Researcher: The target is a bacterial retroviral-like aspartic protease family protein, with this sequence: MGRILTDLKVSNLGDILTNQKEVRSIGIKDALVDTGAAMISLHIEQINELGLKFFRKIQVKTANGPTEKNLYGVARVEIQGREGEFDVLEVADDVPILVGYIVLEQLDFVADTSNQRLIPNPAHGGKYALDLY

The starting nanobody, numbered sequentially, is: QVQLVESGGGLVQAGGSLRLSCAASGRTFSIFLMAWFRQAPGKEREFVAAVLRSGYTFYADSVKGRFTISRDNAKNTVFLQMNSLKPEDTAVYYCAAKPKGRSARRSDEYDYWGQGTQVTVSS

Backbone model:
């Protein structure tokens, strides 16, 4: 089974909103798209480099029972020129960072498993269609 | 389709406190972010504080530790508690709101603005 990868830029939303001269940002190449995951995830060193702030712990159910995950926020995520704002899930350094379905839905992308790529939503003719209300 | 009404401005002595309120009406359930800006005479409008629907808060450096923004999602109201006020805090304070959308521009990210409320801090 081929993997779907995407490049993205992640920025500190607080820096943007407070009009800072330097906006903390990182470029990430070849992030794994996983429609089975809900959220975007990052490693703690990326979270710290971005200056994202701890928000809360959440419970996540796994096949091995509940586990605790740390949420940080808020990130502005850009993929293929589309932008949105998201909480970030911290994952261990040995776990791949993921782009989950919440990001795809908000930025109006579809995972094209036949061609192993992330594409603009064909149902909208490839136009960026945000929730109108 | 969203109207914002500020209240709570006035005259206060330096070192004093004031609490601003901004009530939103209309199609308010889609509001992602609410913020306060201020504009002193002869200056550009500047960011003060913001709060997301989720509860995240952001502050300009000049007000950190003195101002607290909060939000009551059920009443669609945002508050700005201003403590330890200084004469340089004197300005017209504006409430602003951003619904979800694709605007990425900083000051232009806000679609809705109130009329403003004057805060005057005397020495």

Modeller: All structures and outcomes here are model predictions, untested by experiment.

Researcher: What does S30R, in the binder's CDR1, do?

Modeller: It ranks higher and becomes the incumbent. The serine had no lasting contact, whereas the arginine lies against target Y133 and hydrogen-bonds to it. Its longer reach may help, though the pose also shifts.

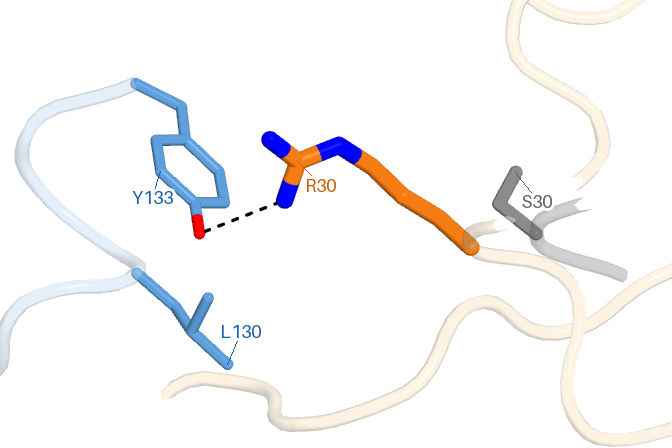
S30R near target L130 and Y133, with the old side chain gray, the new one orange and target residues blue. In every panel, a dashed line is a polar contact in that particular model; the text counts only contacts that most of the models share.

Researcher: With R30 kept, what about L52Y/G101R?

Modeller: The pair scores far below the incumbent. Binder L52, in CDR2, rested on target V74, while G101, in CDR3, grazed target Y128 and L130. Both side chains grow, but the variant cannot be placed reliably, and neither edit can be singled out.

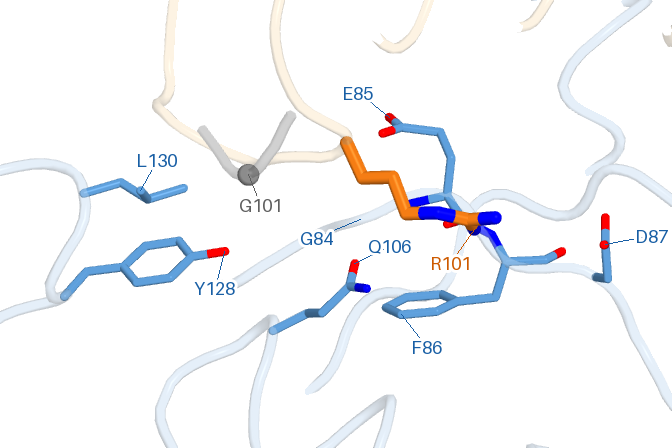
G101R overlaid on the earlier pose, near target E85, Q106, Y128 and L130.

Researcher: And Y59K/Y110H, in CDR2 and CDR3?

Modeller: The predicted effect is strongly negative, leaving the binding mode uncertain. The binder's tyrosines only brushed target T18 and L17, respectively, and such light contacts don't explain the drop.

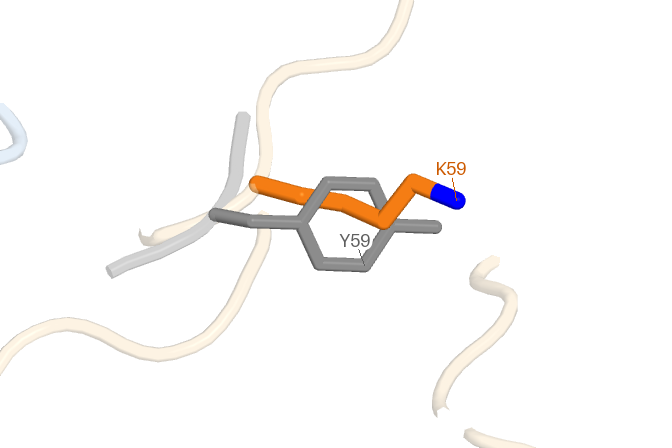
Y59K, with no target residue near enough to draw.

Researcher: How does R30V/Y56I fare?

Modeller: It ranks much lower, with no dependable pose. Valine cannot make binder R30's side-chain hydrogen bond to target Y133. In CDR2, Y56 lay against target F55, G73, V74 and D87, hydrogen-bonding to D87 and the G73 backbone. Either edit, or both, could be responsible.

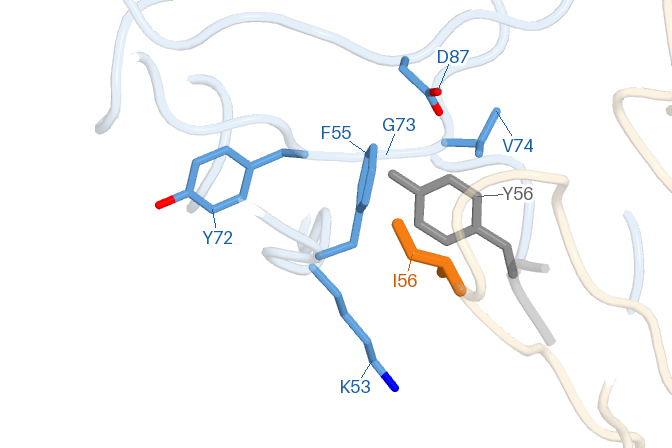
Y56I beside target F55, G73, V74 and D87.

Researcher: What about L52Y alone?

Modeller: Predicted binding is much weaker, and the pose is unresolved. Tyrosine is bulkier and more polar than the leucine that met target V74, and these surroundings may not accommodate it. This edit could account for the second round's drop without G101R.

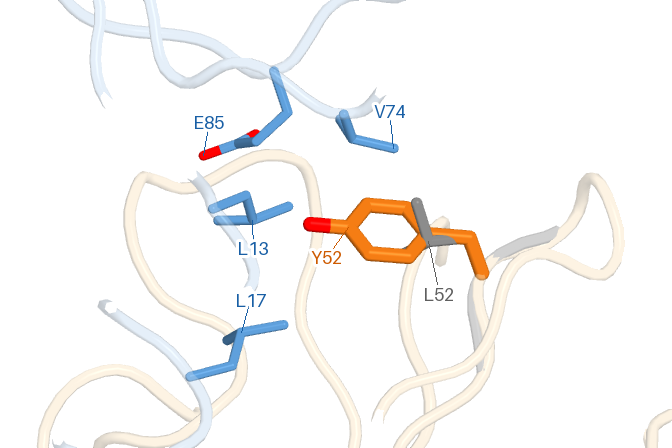
L52Y overlaid on the earlier pose, near target L13, L17, V74 and E85.

Researcher: And S54Y, also in CDR2?

Modeller: That scores far below the incumbent. Binder S54 sat against target F55. Two aromatic rings can stack, but no trustworthy complex emerges here, perhaps because there is room only for a small residue.

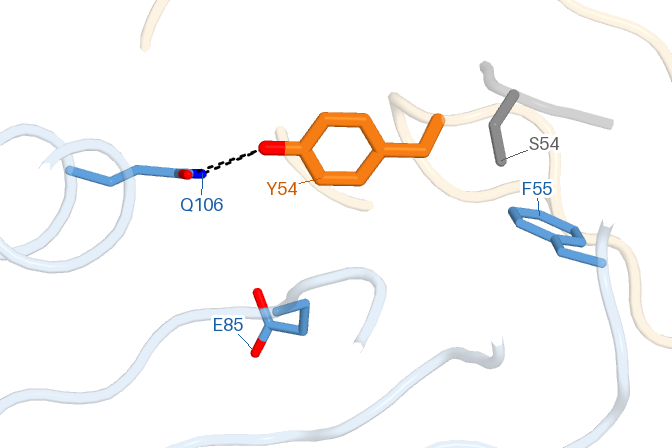
S54Y with target F55, E85 and Q106.

Researcher: What does R30Y do?

Modeller: It ranks far lower, without a reliable placement. Tyrosine can hydrogen-bond too, but its rigid, neutral ring may be a poor substitute for the flexible arginine that reached target Y133.

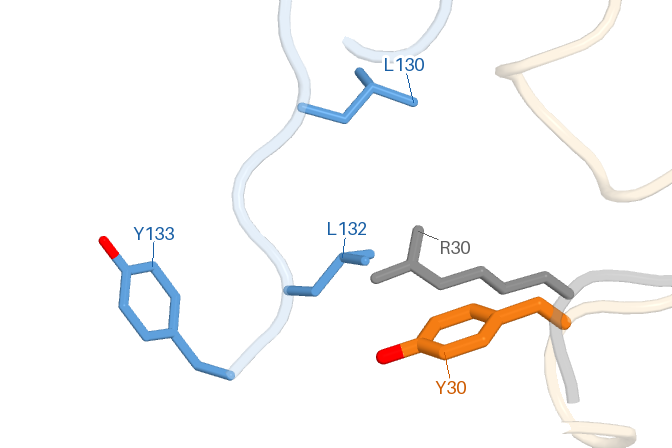
R30Y near target L130, L132 and Y133.

Researcher: And F58Y, in CDR2?

Modeller: The predicted effect is strongly negative, and the pose becomes uncertain. Binder F58 nestled against target G14 and L17 on a helix. The edit adds only a hydroxyl, which may be costly to bury against that nonpolar surface.

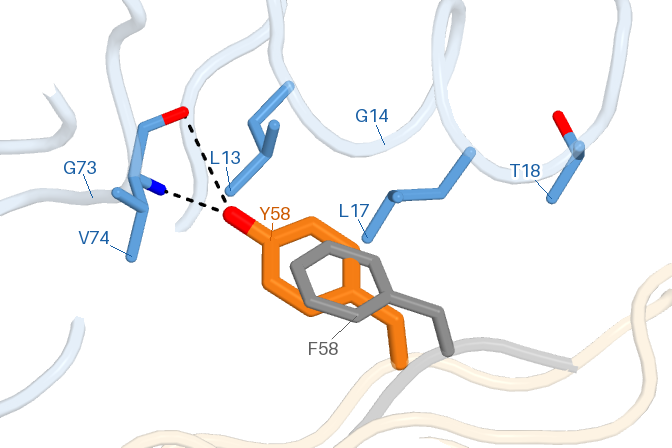
F58Y beside target L13, G14, L17 and V74.

Researcher: How about R30S/S54F/Y59N/E109T?

Modeller: Predicted binding is far weaker, with no convincing pose. The edits remove the arginine that bonded to target Y133, put a ring beside target F55 and replace a tyrosine that skimmed target T18. In CDR3, they also remove E109, which formed a salt bridge with target R76 but lay near the like-charged target E85. Their separate effects are unknown.

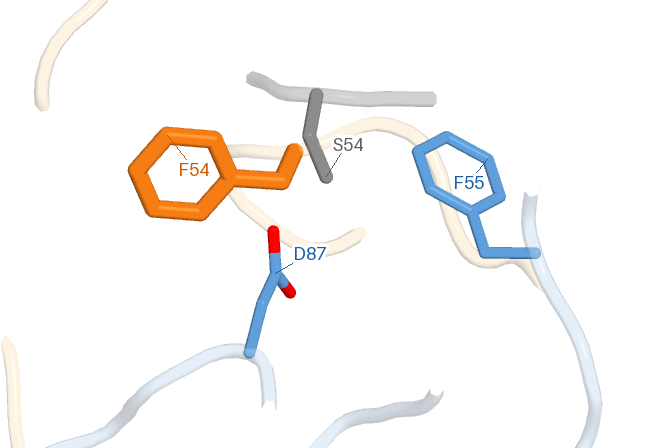
S54F overlaid on the earlier pose, near target F55 and D87.

Researcher: What happens with Y56F?

Modeller: It ranks about level, so the incumbent stays. Phenylalanine keeps the contacts with target F55, G73 and V74 but loses both hydrogen bonds and the contact with target D87. Those bonds therefore seem to add little.

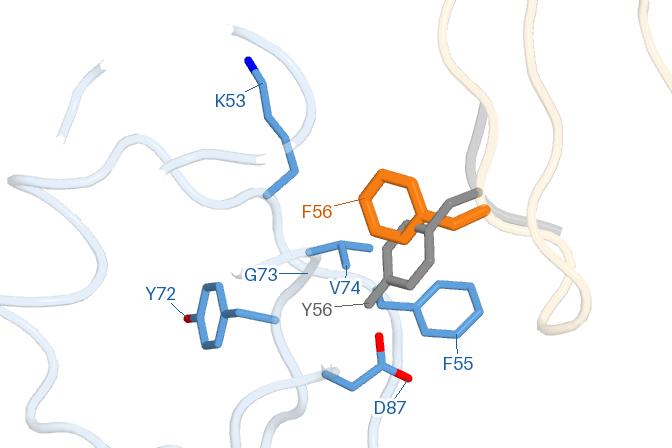
Y56F beside target F55, G73, V74 and D87.

Researcher: And Y56V/K98P/G101R/S103E?

Modeller: It ranks far higher, and all four edits enter the incumbent. The pose shifts, and binder V56 retains only the contact with target F55. In CDR3, K98P trades a salt bridge with target E85 for a backbone hydrogen bond to target Y133. The new R101 lies along target Y128 and forms a salt bridge with target D108, while E103, like the serine before it, makes only glancing contacts.

The unedited binder R102 gains a salt bridge with target E85, although binder E109 now sits near the like-charged target E83. Arginines plausibly suit this acidic surface, and proline may stiffen the loop, but no single edit can take the credit.

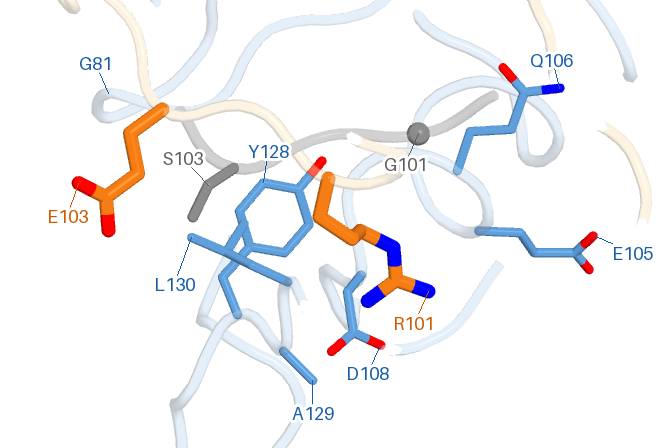
G101R and S103E near target G81, Q106, D108 and Y128.

Researcher: On that incumbent, what does the reversion R30S do?

Modeller: It ranks lower, so R30 stays. Either residue only grazes target Y133, so the local contact doesn't explain it. Elsewhere, binder R102 loses its salt bridge with target E85, and a contact with target L13 passes from binder F58 to F32. The effect may be indirect.

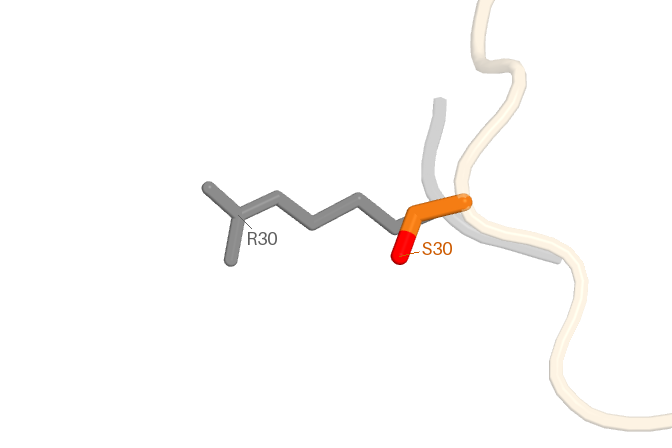
R30S, with no target residue within drawing range.

Researcher: And R101M?

Modeller: Predicted binding is much weaker, and the pose is in doubt. Methionine is long and flexible, but cannot form the arginine's salt bridge with target D108. That suggests this position needs a charged or hydrogen-bonding tip as well as length.

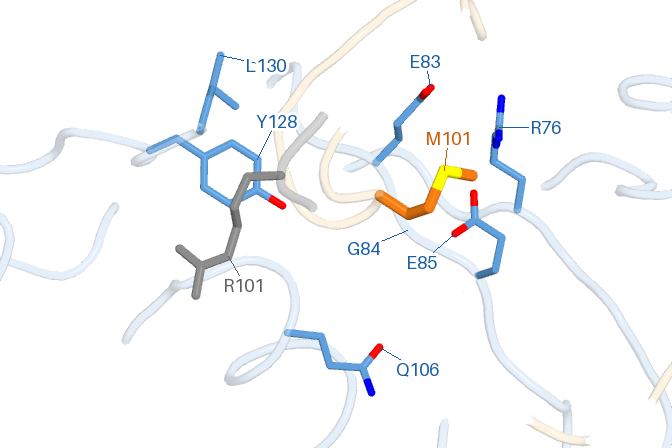
R101M overlaid on the earlier pose, near target E83, E85, Q106 and Y128.

Researcher: What about P98V/P99R?

Modeller: The pair scores far below the incumbent and has no credible placement. Binder P98 made a backbone hydrogen bond to target Y133, which P99 just brushed. Replacing both prolines may loosen CDR3, though that is an inference.

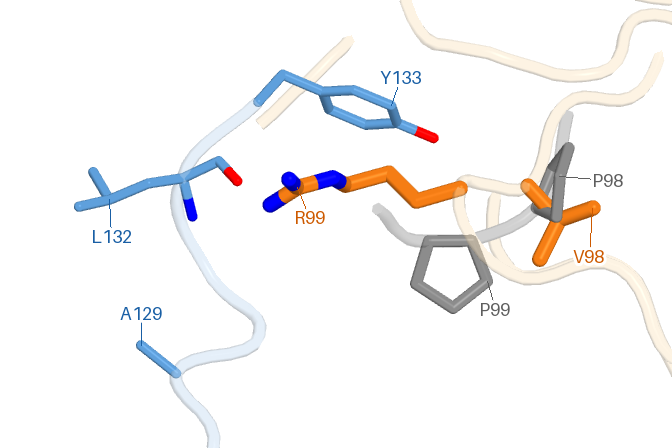
P98V and P99R overlaid on the earlier pose, near target A129, L132 and Y133.

Researcher: How does L33A/R101G/R102Y/E103S do?

Modeller: The predicted effect is strongly negative, and the complex is unresolved. In CDR1, alanine shortens the leucine that met target L17. Binder R101 had paired with target D108, and R102 with target E83 and E85, despite lying near the positive target R76. E103 made little contact. Losing both arginines is a plausible cause, but it isn't isolated.

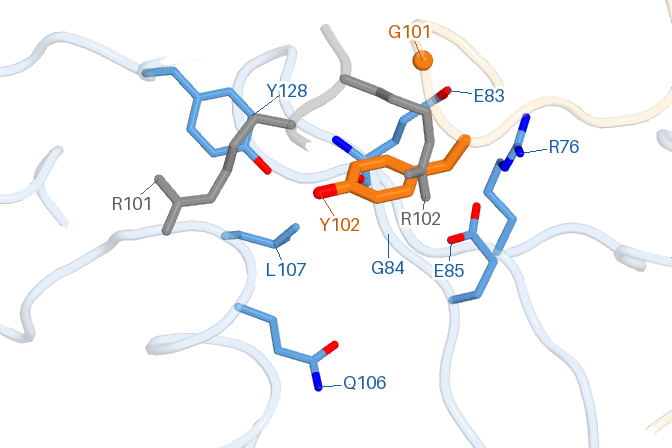
R101G and R102Y overlaid on the earlier pose, near target E83, E85, Q106 and Y128.

Researcher: And R30S/P99D/R101G/E103S?

Modeller: It ranks much lower and adopts a different pose. Binder G101 makes backbone hydrogen bonds to target R76 and E85, in place of the arginine's contacts with target D108 and Y128. Binder S30 has no stable contact, D99 skims target E85, and S103 skims target L17. Together the edits remove two positive charges, which may matter against an acidic surface.

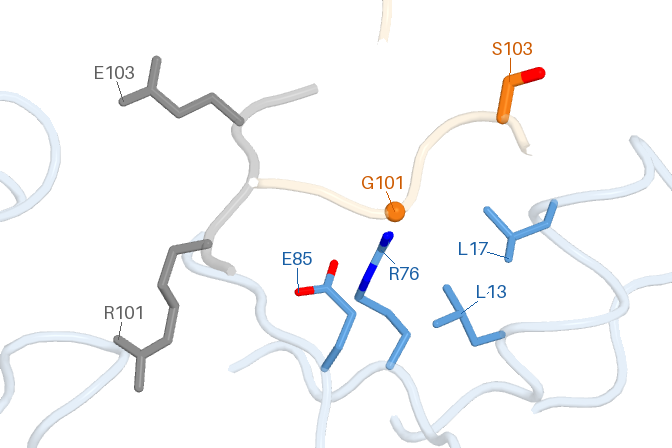
R101G and E103S near target L13, L17, R76 and E85, with the old binder overlaid on the new pose.

Researcher: What about L52Y/V56S?

Modeller: It ranks higher and becomes the incumbent. Binder L52 touched target L13 and V74. The tyrosine meets target V74, E85 and D87 and hydrogen-bonds to the E85 backbone. Binder S56 gives up valine's firm contact with target F55, only grazing that area.

Binder S54 gains a hydrogen bond to target D87, F58 reaches target V74, and F32 moves from target E85 to Q106. Meanwhile, binder L33 leaves target L17, and R101 loses its salt bridge with target D108. L52Y ranked far lower when binder position 56 was tyrosine, so a smaller neighbour may make room, although the altered CDR3 and pose could also matter.

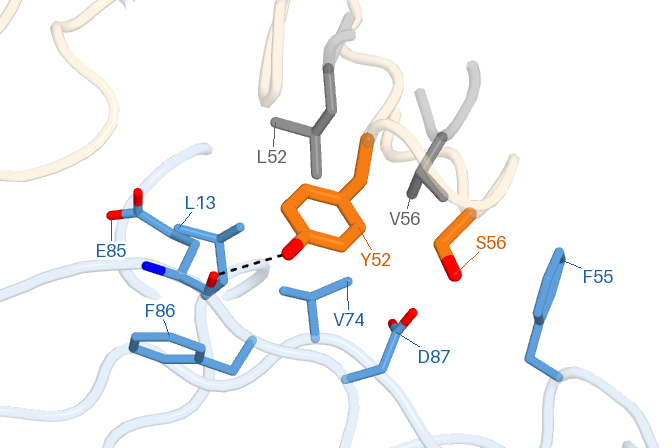
L52Y and V56S near target F55, V74, E85 and D87.

Researcher: Which design is best overall?

Modeller: This one, carrying S30R/L52Y/Y56S/K98P/G101R/S103E. It ranks far above the start, and its interface is predicted with confidence: QVQLVESGGGLVQAGGSLRLSCAASGRTFRIFLMAWFRQAPGKEREFVAAVYRSGSTFYADSVKGRFTISRDNAKNTVFLQMNSLKPEDTAVYYCAAPPKRREARRSDEYDYWGQGTQVTVSS

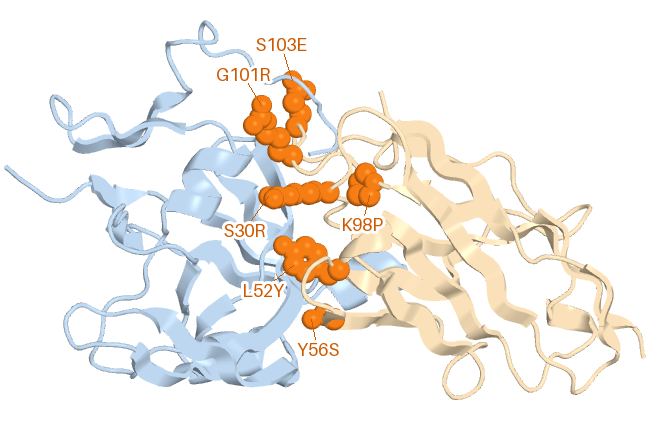
The final complex, with the target pale blue, the binder pale orange and side chains that differ from the start as orange spheres.

Researcher: So what does this target want from a binder?

Modeller: The predictions favor hydrophobic side chains at binder positions 33, 47 and 58, covering the target helix from L13 to T18. Beside the target's V74, E85 and D87, they favor binder Y52 paired with a small residue at 56, and serine at 54.

They also favor arginines in CDR3. Binder R101 contacts target Q106 and Y128, R102 pairs with target E83 and E85, and R105 with target E78. Binder E109 supplies the opposite charge for target R76. Arginine is preferred at binder position 30 too, against target Y133.

On these predictions, avoid a hydroxyl on binder F58, aromatic rings at 54 or 30, uncharged residues at 101, and replacing P98 and P99 together. Judge bulk at 52 in context, since the same tyrosine appears in both lower- and higher-ranking designs.